# A minibinder against a YopX domain protein

The starting design is a 73-residue minibinder that lays its helix across the strands of its target, a YopX protein domain-containing protein from Paenibacillus. All structures and binding effects described here are computed predictions, not measurements.

Target sequence: MKIYINNIQRDVDEGYVIDFVSSYGVGVATYIGEKPAPNKECFVEVDIEGVLRWGEDIEKCSAKLYKIEKLGNLIWIYGTLESLDEDGYAILRIGESIVSLETSGQNFPIGSNIKVKSSNVKLYDVGY

Starting design: MWVKVDEVHFLVKGFKGQRVVFFDVSEPEKGRYLIRIRMEKGDDVREISVEKVALNAEDAVAYGFYVVRKALA

A model of the two together, with the target as the first chain:
């Protein structure tokens, strides 16, 4: 996912809590690695830490949306359920980007429009 | 025929200290990806190979990150 880093909120043990802008909206996450340059475009892999529960952390959405919303330190990611493995590993499609999910519970059908909430998002700077 | 899809590496500070992670992703059969992972911390080297049925190379690389996270947890 291509992002702009607006602001570094604070240093943490594993990296830097940042505010970012993407084509899908604004978010907050922990950037893993060396201190990023603010107001610079970069490409990241988005990872949500922890097991997400179907019907609680993952909700069905009535509309097909590709969106990121920030609510304080919580974000909602809107997309389409692209794939789901037997062990609960899932892929959320958000436009031209994807987000990996680790999930638990009774899933929705593949192809469902869903929204995912988390306060434990990690960003990894990746080469292409 | 084996096709190299991508090689990705990054510095991971949060995975029990600083590590360099290399991915080598190939598609030995259509829709089946071989993901070779090399994790380095100084002289300490760990290698993992996994196969993944995926829609594309992007999904396979994302699975590679998941494998690294689980291995270092």
């Amino acid at each position: 996912m291509k992002i702009y880093i607006n602001n570094i909120q604070r240093d943490v043990d594993e990296g830097y809590v940042i505010d970012f802008v993407s084509s899908y909206g604004v978010g907050v996450a922990t950037y893993i690695g060396e201190k990023p340059a603010p107001n610079k475009e970069c490409f990241v892999e988005v990872d949500i830490e922890g097991v997400l529960r179907w019907g609680e952390d993952i909700e069905k959405c009535s509309a097909k949306l590709y969106k990121i919303e920030k609510l304080g330190n919580l974000i909602w990611i809107y997309g389409t359920l692209e794939s789901l493995d037997e062990d609960g590993y899932a892929i959320l499609r958000i436009g031209e980007s994807i987000v990996s999910l680790e999930t638990s519970g009774q899933n929705f059908p593949i192809g469902s429009n869903i929204k995912v909430k988390s306060s434990n998002v990690k960003l990894y700077d990746v080469g292409y | 025929m084996w096709v190299k899809v991508d090689e990705v590496h990054f510095l991971v500070k949060g995975f029990k200290g600083q590590r360099v992670v290399f991915f080598d992703v190939s598609e030995p059969e259509k829709g089946r990806y071989l993901i070779r992972i090399r994790m380095e911390k100084g002289d300490d080297v760990r290698e993992i190979s996994v196969e993944k049925v995926a829609l594309n190379a992007e999904d396979a690389v994302a699975y590679g990150f998941y494998v690294v996270r689980k291995a270092l947890a």

Early in the binder's helix, Glu58 and Asp59 form salt bridges with target Arg93, beside the target's nonpolar Ile91 and Ile98. Midway, binder Tyr63 and Tyr66 rest against target Tyr89, while binder Phe65 meets target Glu45, Tyr124 and Val126. Farther along, binder Arg69 pairs with target Asp47 and joins binder Lys70 at target Glu102. From the binder's strands, Val12 and Phe15 reach target Tyr124, and Lys52 pairs with target Asp85.

## The contacts around two target tyrosines

The first variant changes binder Val12 to Phe and Lys52 to Ile, and the predicted verdict is strongly destabilizing for binding. Phenylalanine adds bulk where valine meets target Tyr124, and isoleucine cannot form lysine's salt bridge with target Asp85. The variant cannot be placed reliably on the target, and neither change can be singled out. The starting design remains the current lead.

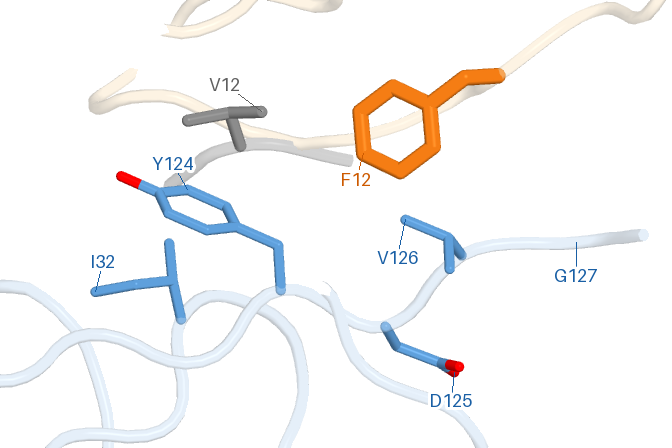
Val12 to Phe, laid onto the earlier design's pose near target Tyr124 and Val126, with the old side chain gray, the new one orange and target residues blue. The close-ups each come from a single predicted structure, whose polar contacts are dashed; the text goes by what most predictions agree on, which may be fewer bonds.

Tyr63 to Glu, in the middle of the binder's helix, lowers predicted binding relative to the current lead. Glutamate hydrogen-bonds to target Tyr89 and touches target Ile91 and Ile98, but the ring's packing against Tyr89 is gone. The binder shifts, and its Lys52 loses the salt bridge to target Asp85. A charged group seems a poor substitute for a ring on this largely nonpolar patch.

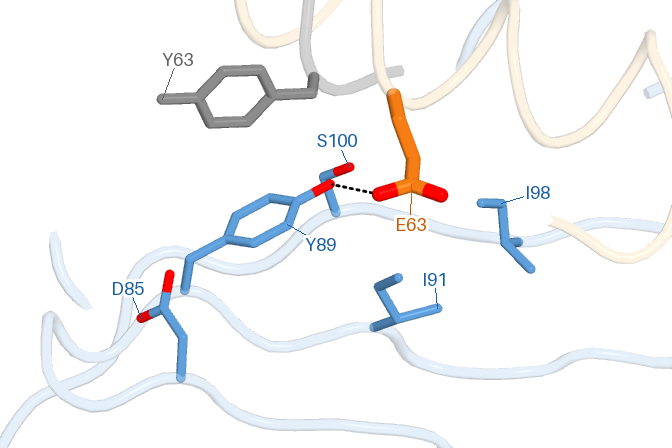
Tyr63 to Glu, with target Asp85, Tyr89, Ile91 and Ile98.

## The loop and the start of the helix

For Leu55 to Lys, in a binder loop, the takeaway is that predicted binding holds steady. Lysine keeps the contact with target Glu82 and adds a salt bridge to it, but also approaches the positive target Arg93. Attraction and repulsion may cancel, and leucine stays.

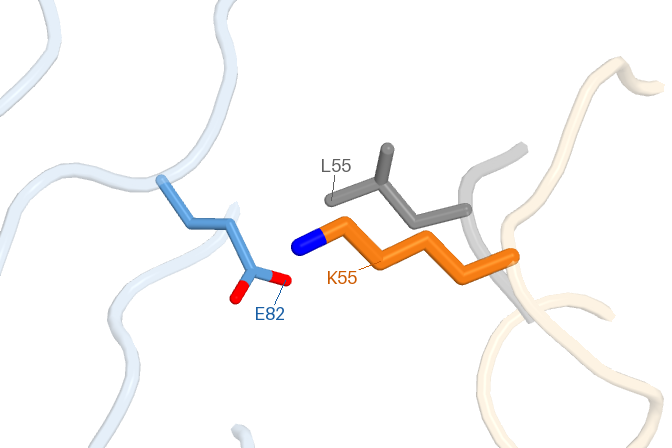
Leu55 to Lys beside target Glu82.

Changing binder Phe15 to Tyr and Asp59 to His is predicted to stabilize binding. Aspartate pairs with target Arg93 but sits close to the like-charged target Glu82. Histidine gives up that salt bridge, hydrogen-bonds to Glu82 and stays against target Ile91 and Ile98. On the binder's second strand, Tyr15 loses steady contact with target Tyr124, while binder His9 gains contact with target Tyr128. Relief of charge repulsion is a plausible explanation, though neither change is tested alone. Both enter the current lead.

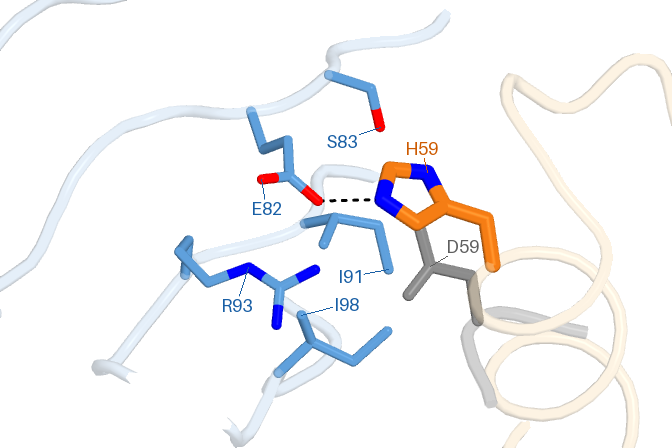
Asp59 to His among target Glu82, Ile91, Arg93 and Ile98.

With His9 to Arg, Leu11 to Glu, His59 to Ile and Ala62 to Ser on the binder, modelled binding falls below that of the current lead. Arg9 loses the hydrogen bond to target Tyr128, Glu11 has no lasting partner, and Ile59 retains only target Ile91, releasing Glu82 and Ile98. Ser62 trades contact with target Ile98 for hydrogen bonds to target Glu45 and Ser100, which apparently do not repay the losses.

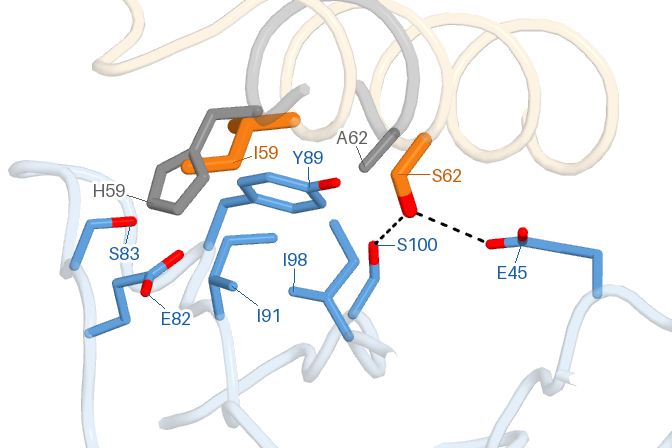
His59 to Ile and Ala62 to Ser, with target Glu45, Glu82, Ile91, Ile98 and Ser100.

When binder Lys52 changes to Asn and Glu58 to Gln, predicted binding deteriorates. Asn52 no longer holds target Asp85. Gln58 stays against target Ile98 and hydrogen-bonds to target Arg93 and the backbone of target Glu96, but lacks the charge for a salt bridge. Charge pairing probably matters at one or both sites.

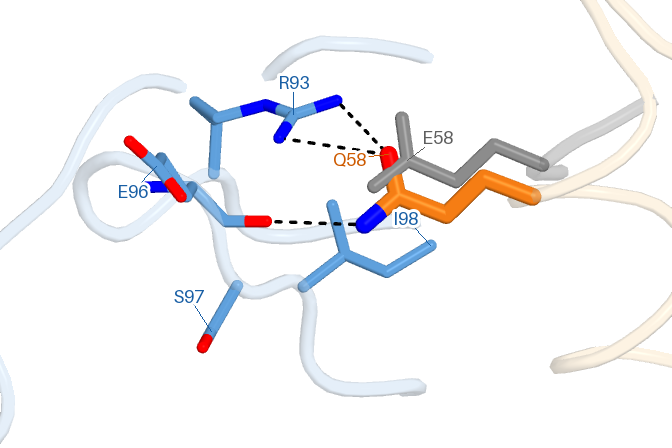
Glu58 to Gln near target Arg93, Glu96 and Ile98.

## The edge of the first strand

The computed verdict on binder His9 to Tyr with Leu11 to Trp is neutral for binding. Tyr9 gives up histidine's hydrogen bond and packing with target Tyr128, and the large Trp11 only grazes target Asp125 and Gly127. Neither ring finds much surface to cover, and neither is kept.

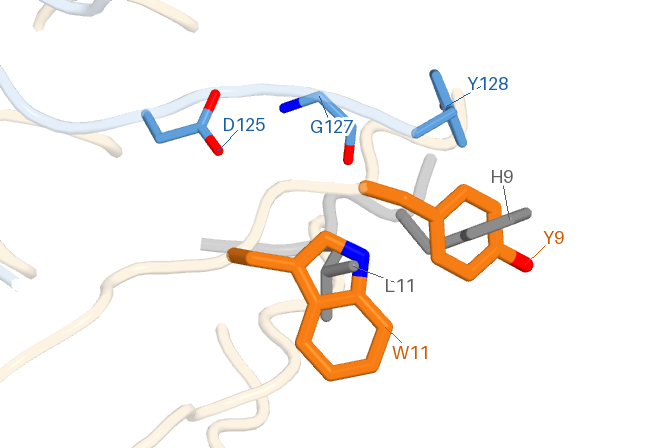
His9 to Tyr and Leu11 to Trp, with target Asp125, Gly127 and Tyr128.

Leu11 to Glu alone on the binder leaves predicted binding level with the current lead, which stays unchanged. Leucine's faint contact with target Asp125 disappears, as does the packing of binder His9 against target Tyr128. This edge appears to contribute little, so the earlier loss in the variant containing Glu11 probably comes from its other changes.

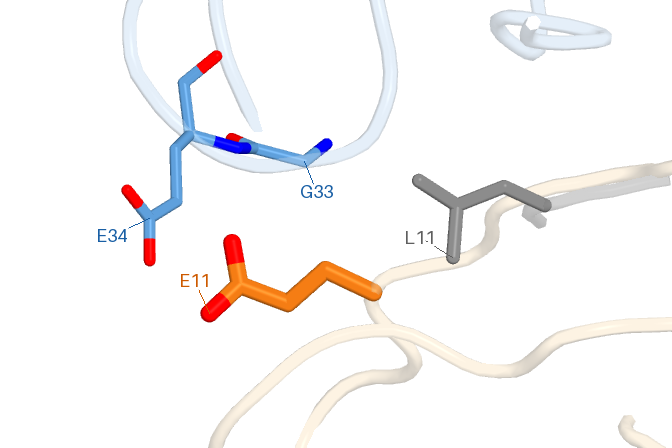
Leu11 to Glu near target Gly33 and Glu34, with the old binder laid onto the new pose.

## The helix and the neighboring strands

For binder Tyr63 to Leu, the prediction is that binding deteriorates. Leucine still lies against target Tyr89 and makes a backbone hydrogen bond to it, so the contacts alone do not explain the loss. Together with the glutamate result, this suggests that the site prefers tyrosine's broad ring and that nonpolar character is not enough.

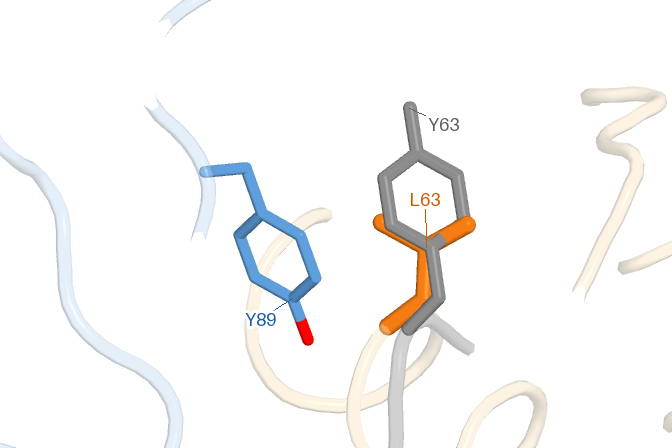
Tyr63 to Leu beside target Tyr89.

Binder Arg69 to Asn, late in the helix, is computed to be neutral for binding. A hydrogen bond replaces the salt bridge to target Asp47, and contact with target Tyr124 persists. The binder shifts, and its Ala62 gains a backbone hydrogen bond to target Ser100, which may compensate. Arginine is retained.

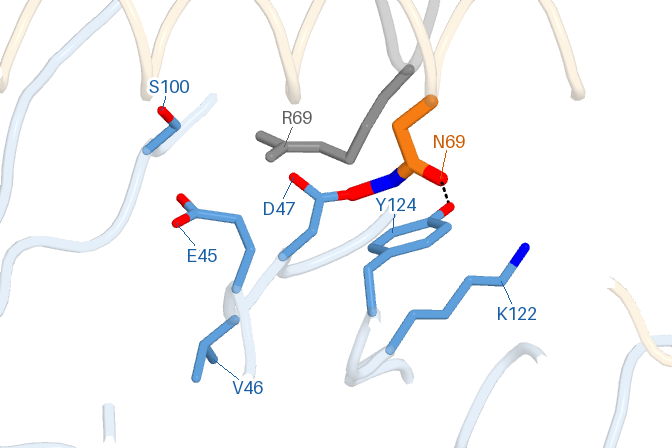
Arg69 to Asn, with target Glu45, Asp47, Ser100 and Tyr124.

Trp2 to Phe, Phe10 to Tyr, Gly17 to Val and Arg19 to Leu, on the binder's first two strands, raise predicted binding above the current lead. Tyr10 settles against target Val126, which phenylalanine only brushes. The other three positions have no steady target contact before or after, though they might firm up the sheet, since valine suits a strand better than glycine. Credit cannot be divided, and all four are carried forward.

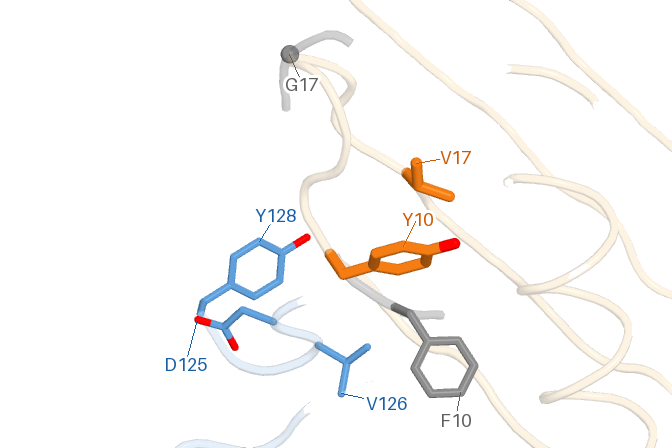
Phe10 to Tyr and Gly17 to Val, with target Asp125, Val126 and Tyr128 and the old binder laid onto the new pose.

## The binding face of the helix

The takeaway for binder Val12 to Trp, Glu58 to Asp, Arg69 to Asn and Lys70 to Gly is that predicted binding weakens. Trp12 adds a hydrogen bond to target Tyr124, but the helix loses its salt bridges to target Arg93, Asp47 and Glu102. Since Asn69 alone is neutral in an earlier lead, suspicion falls more on the other changes. Aspartate has less reach than glutamate, and glycine may also loosen the helix.

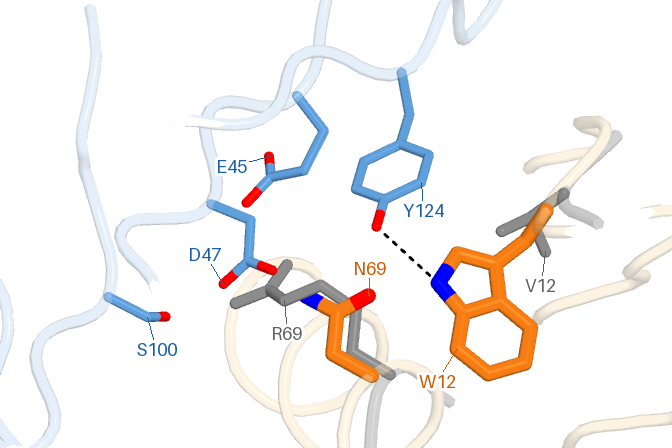
Arg69 to Asn and Val12 to Trp, with target Glu45, Asp47 and Tyr124.

Binder Ala62 to Arg with Tyr63 to Ala is predicted to be strongly destabilizing for binding. Arg62 gains a salt bridge to target Glu45, and Ala63 keeps both the contact and the backbone hydrogen bond with target Tyr89. A methyl group, however, covers far less surface than a ring. That reading fits the other replacements of binder Tyr63, although crowding by arginine may contribute.

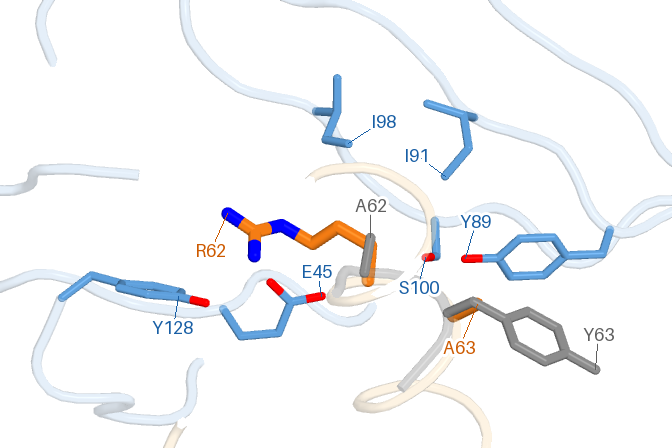
Ala62 to Arg and Tyr63 to Ala among target Glu45, Tyr89, Ile91 and Ile98.

His59 to Trp and Phe65 to Tyr on the binder bring modelled binding down from the current lead. Trp59 still hydrogen-bonds to target Glu82 but exchanges contact with target Ile98 for Ser83. Tyr65 keeps the same target partners, Glu45 and Val126, while binder Tyr63 loses its backbone hydrogen bond to target Tyr89. The added bulk may disturb how the helix sits.

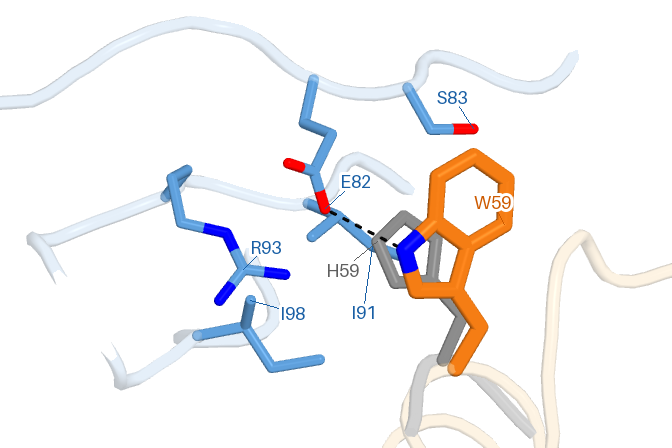
His59 to Trp, with target Glu82, Ser83, Ile91 and Ile98.

## The first strand and the ends of the helix

With binder Val12 to Tyr, predicted binding improves. Tyrosine keeps the contact with target Tyr124, and binder Arg69 gains a hydrogen bond to that same residue. A broader ring may cover Tyr124 better and help position it. Phenylalanine and tryptophan appear here only alongside other changes, so their own effects remain unknown. Tyr12 joins the current lead.

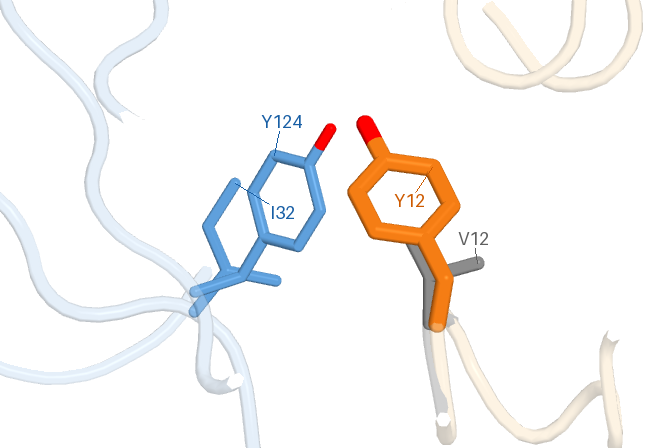
Val12 to Tyr beside target Ile32 and Tyr124.

The next variant changes binder Tyr10 to Glu, Leu11 to Ile, Glu58 to Asp and Ala62 to Ile, and the computed verdict is strongly destabilizing for binding. Glu10 leaves target Val126 and brings negative charge near target Glu45, while Ile11 only skims target Tyr124. Asp58 again fails to pair with target Arg93. Ile62 touches more of the target, yet binder Tyr66 and Arg69 lose hydrogen bonds to target Glu102 and Tyr124, respectively. Repulsion, lost pairing and crowding could all contribute.

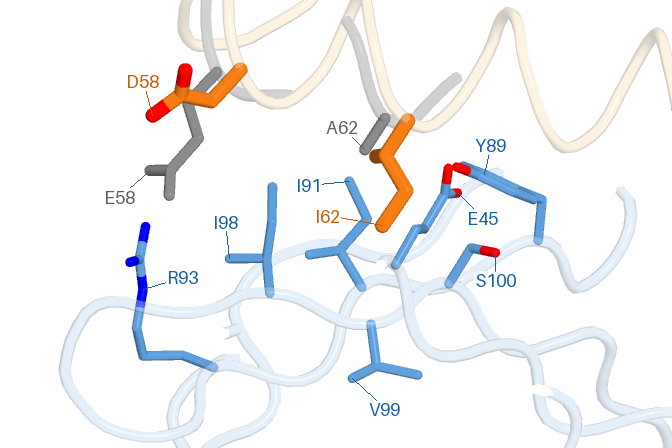
Ala62 to Ile and Glu58 to Asp, with target Ile91, Arg93, Ile98, Val99 and Ser100.

Lys70 to Arg on the binder leaves predicted binding flat against the current lead. Either side chain forms a salt bridge with target Glu102, suggesting that positive charge matters more here than shape. Lysine stays.

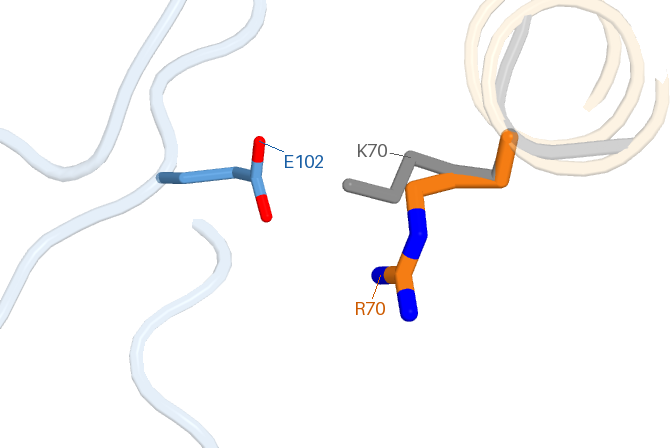
Lys70 to Arg beside target Glu102.

For binder Tyr10 to Asn, Tyr12 to Glu, Lys52 to Tyr and Glu58 to Lys, predicted binding deteriorates sharply. No dependable model of the complex emerges, so only the old contacts offer clues. The changes remove the rings that meet target Tyr124 and Val126, take away the charged partner of target Asp85, and put positive charge at the position that pairs with target Arg93.

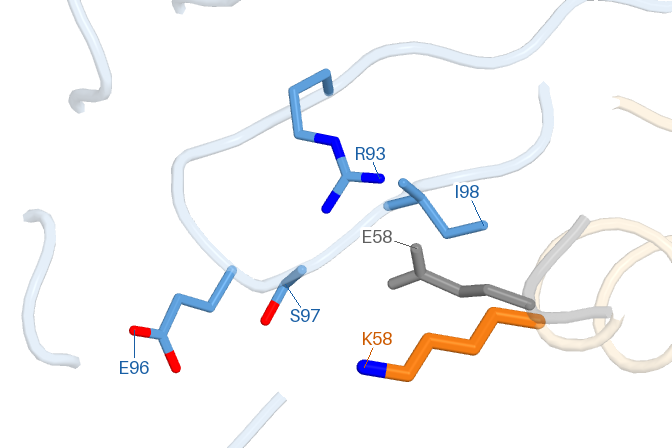
Glu58 to Lys, laid onto the earlier design's pose near target Arg93, Glu96 and Ile98.

## The whole interface

The best design carries Trp2 to Phe, Phe10 to Tyr, Val12 to Tyr, Phe15 to Tyr, Gly17 to Val, Arg19 to Leu and Asp59 to His. Its predicted binding is far better than that of the starting design, and its interface is modelled with confidence.

Final design: MFVKVDEVHYLYKGYKVQLVVFFDVSEPEKGRYLIRIRMEKGDDVREISVEKVALNAEHAVAYGFYVVRKALA

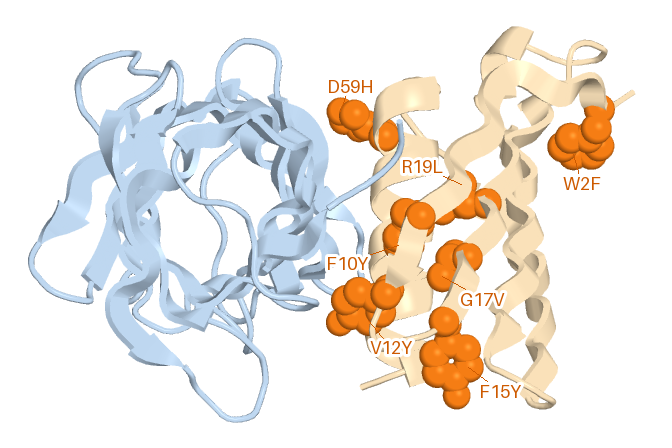
The final complex, with the target pale blue, the binder pale orange and side chains that differ from the start as orange spheres.

## What the target wants from a binder

The predictions favor binder tyrosines against the target's own: Tyr63 against target Tyr89, and Tyr12 against target Tyr124. Single changes support both. Binder Tyr10, Phe65 and Tyr66 extend this aromatic surface, though their individual contributions are not isolated.

Around the rings, the predictions favor matched polar partners, mostly on the evidence of combined changes. On the binder, these are lysine at 52 for target Asp85, glutamate at 58 for target Arg93, histidine at 59 for target Glu82, and lysine or arginine at 70 for target Glu102. A small alanine at binder position 62 appears to suit target Ile98, while binder positions 9, 11, 55 and 69 tolerate some substitution.

The predictions disfavor replacing binder Tyr63. They also disfavor combinations that enlarge binder Ala62, shorten or neutralize binder Glu58, remove the charge of binder Lys52, or place like charges near target Glu45, Glu82 or Arg93. A new hydrogen bond or salt bridge does not ensure better predicted binding, and must be weighed against the contacts it displaces.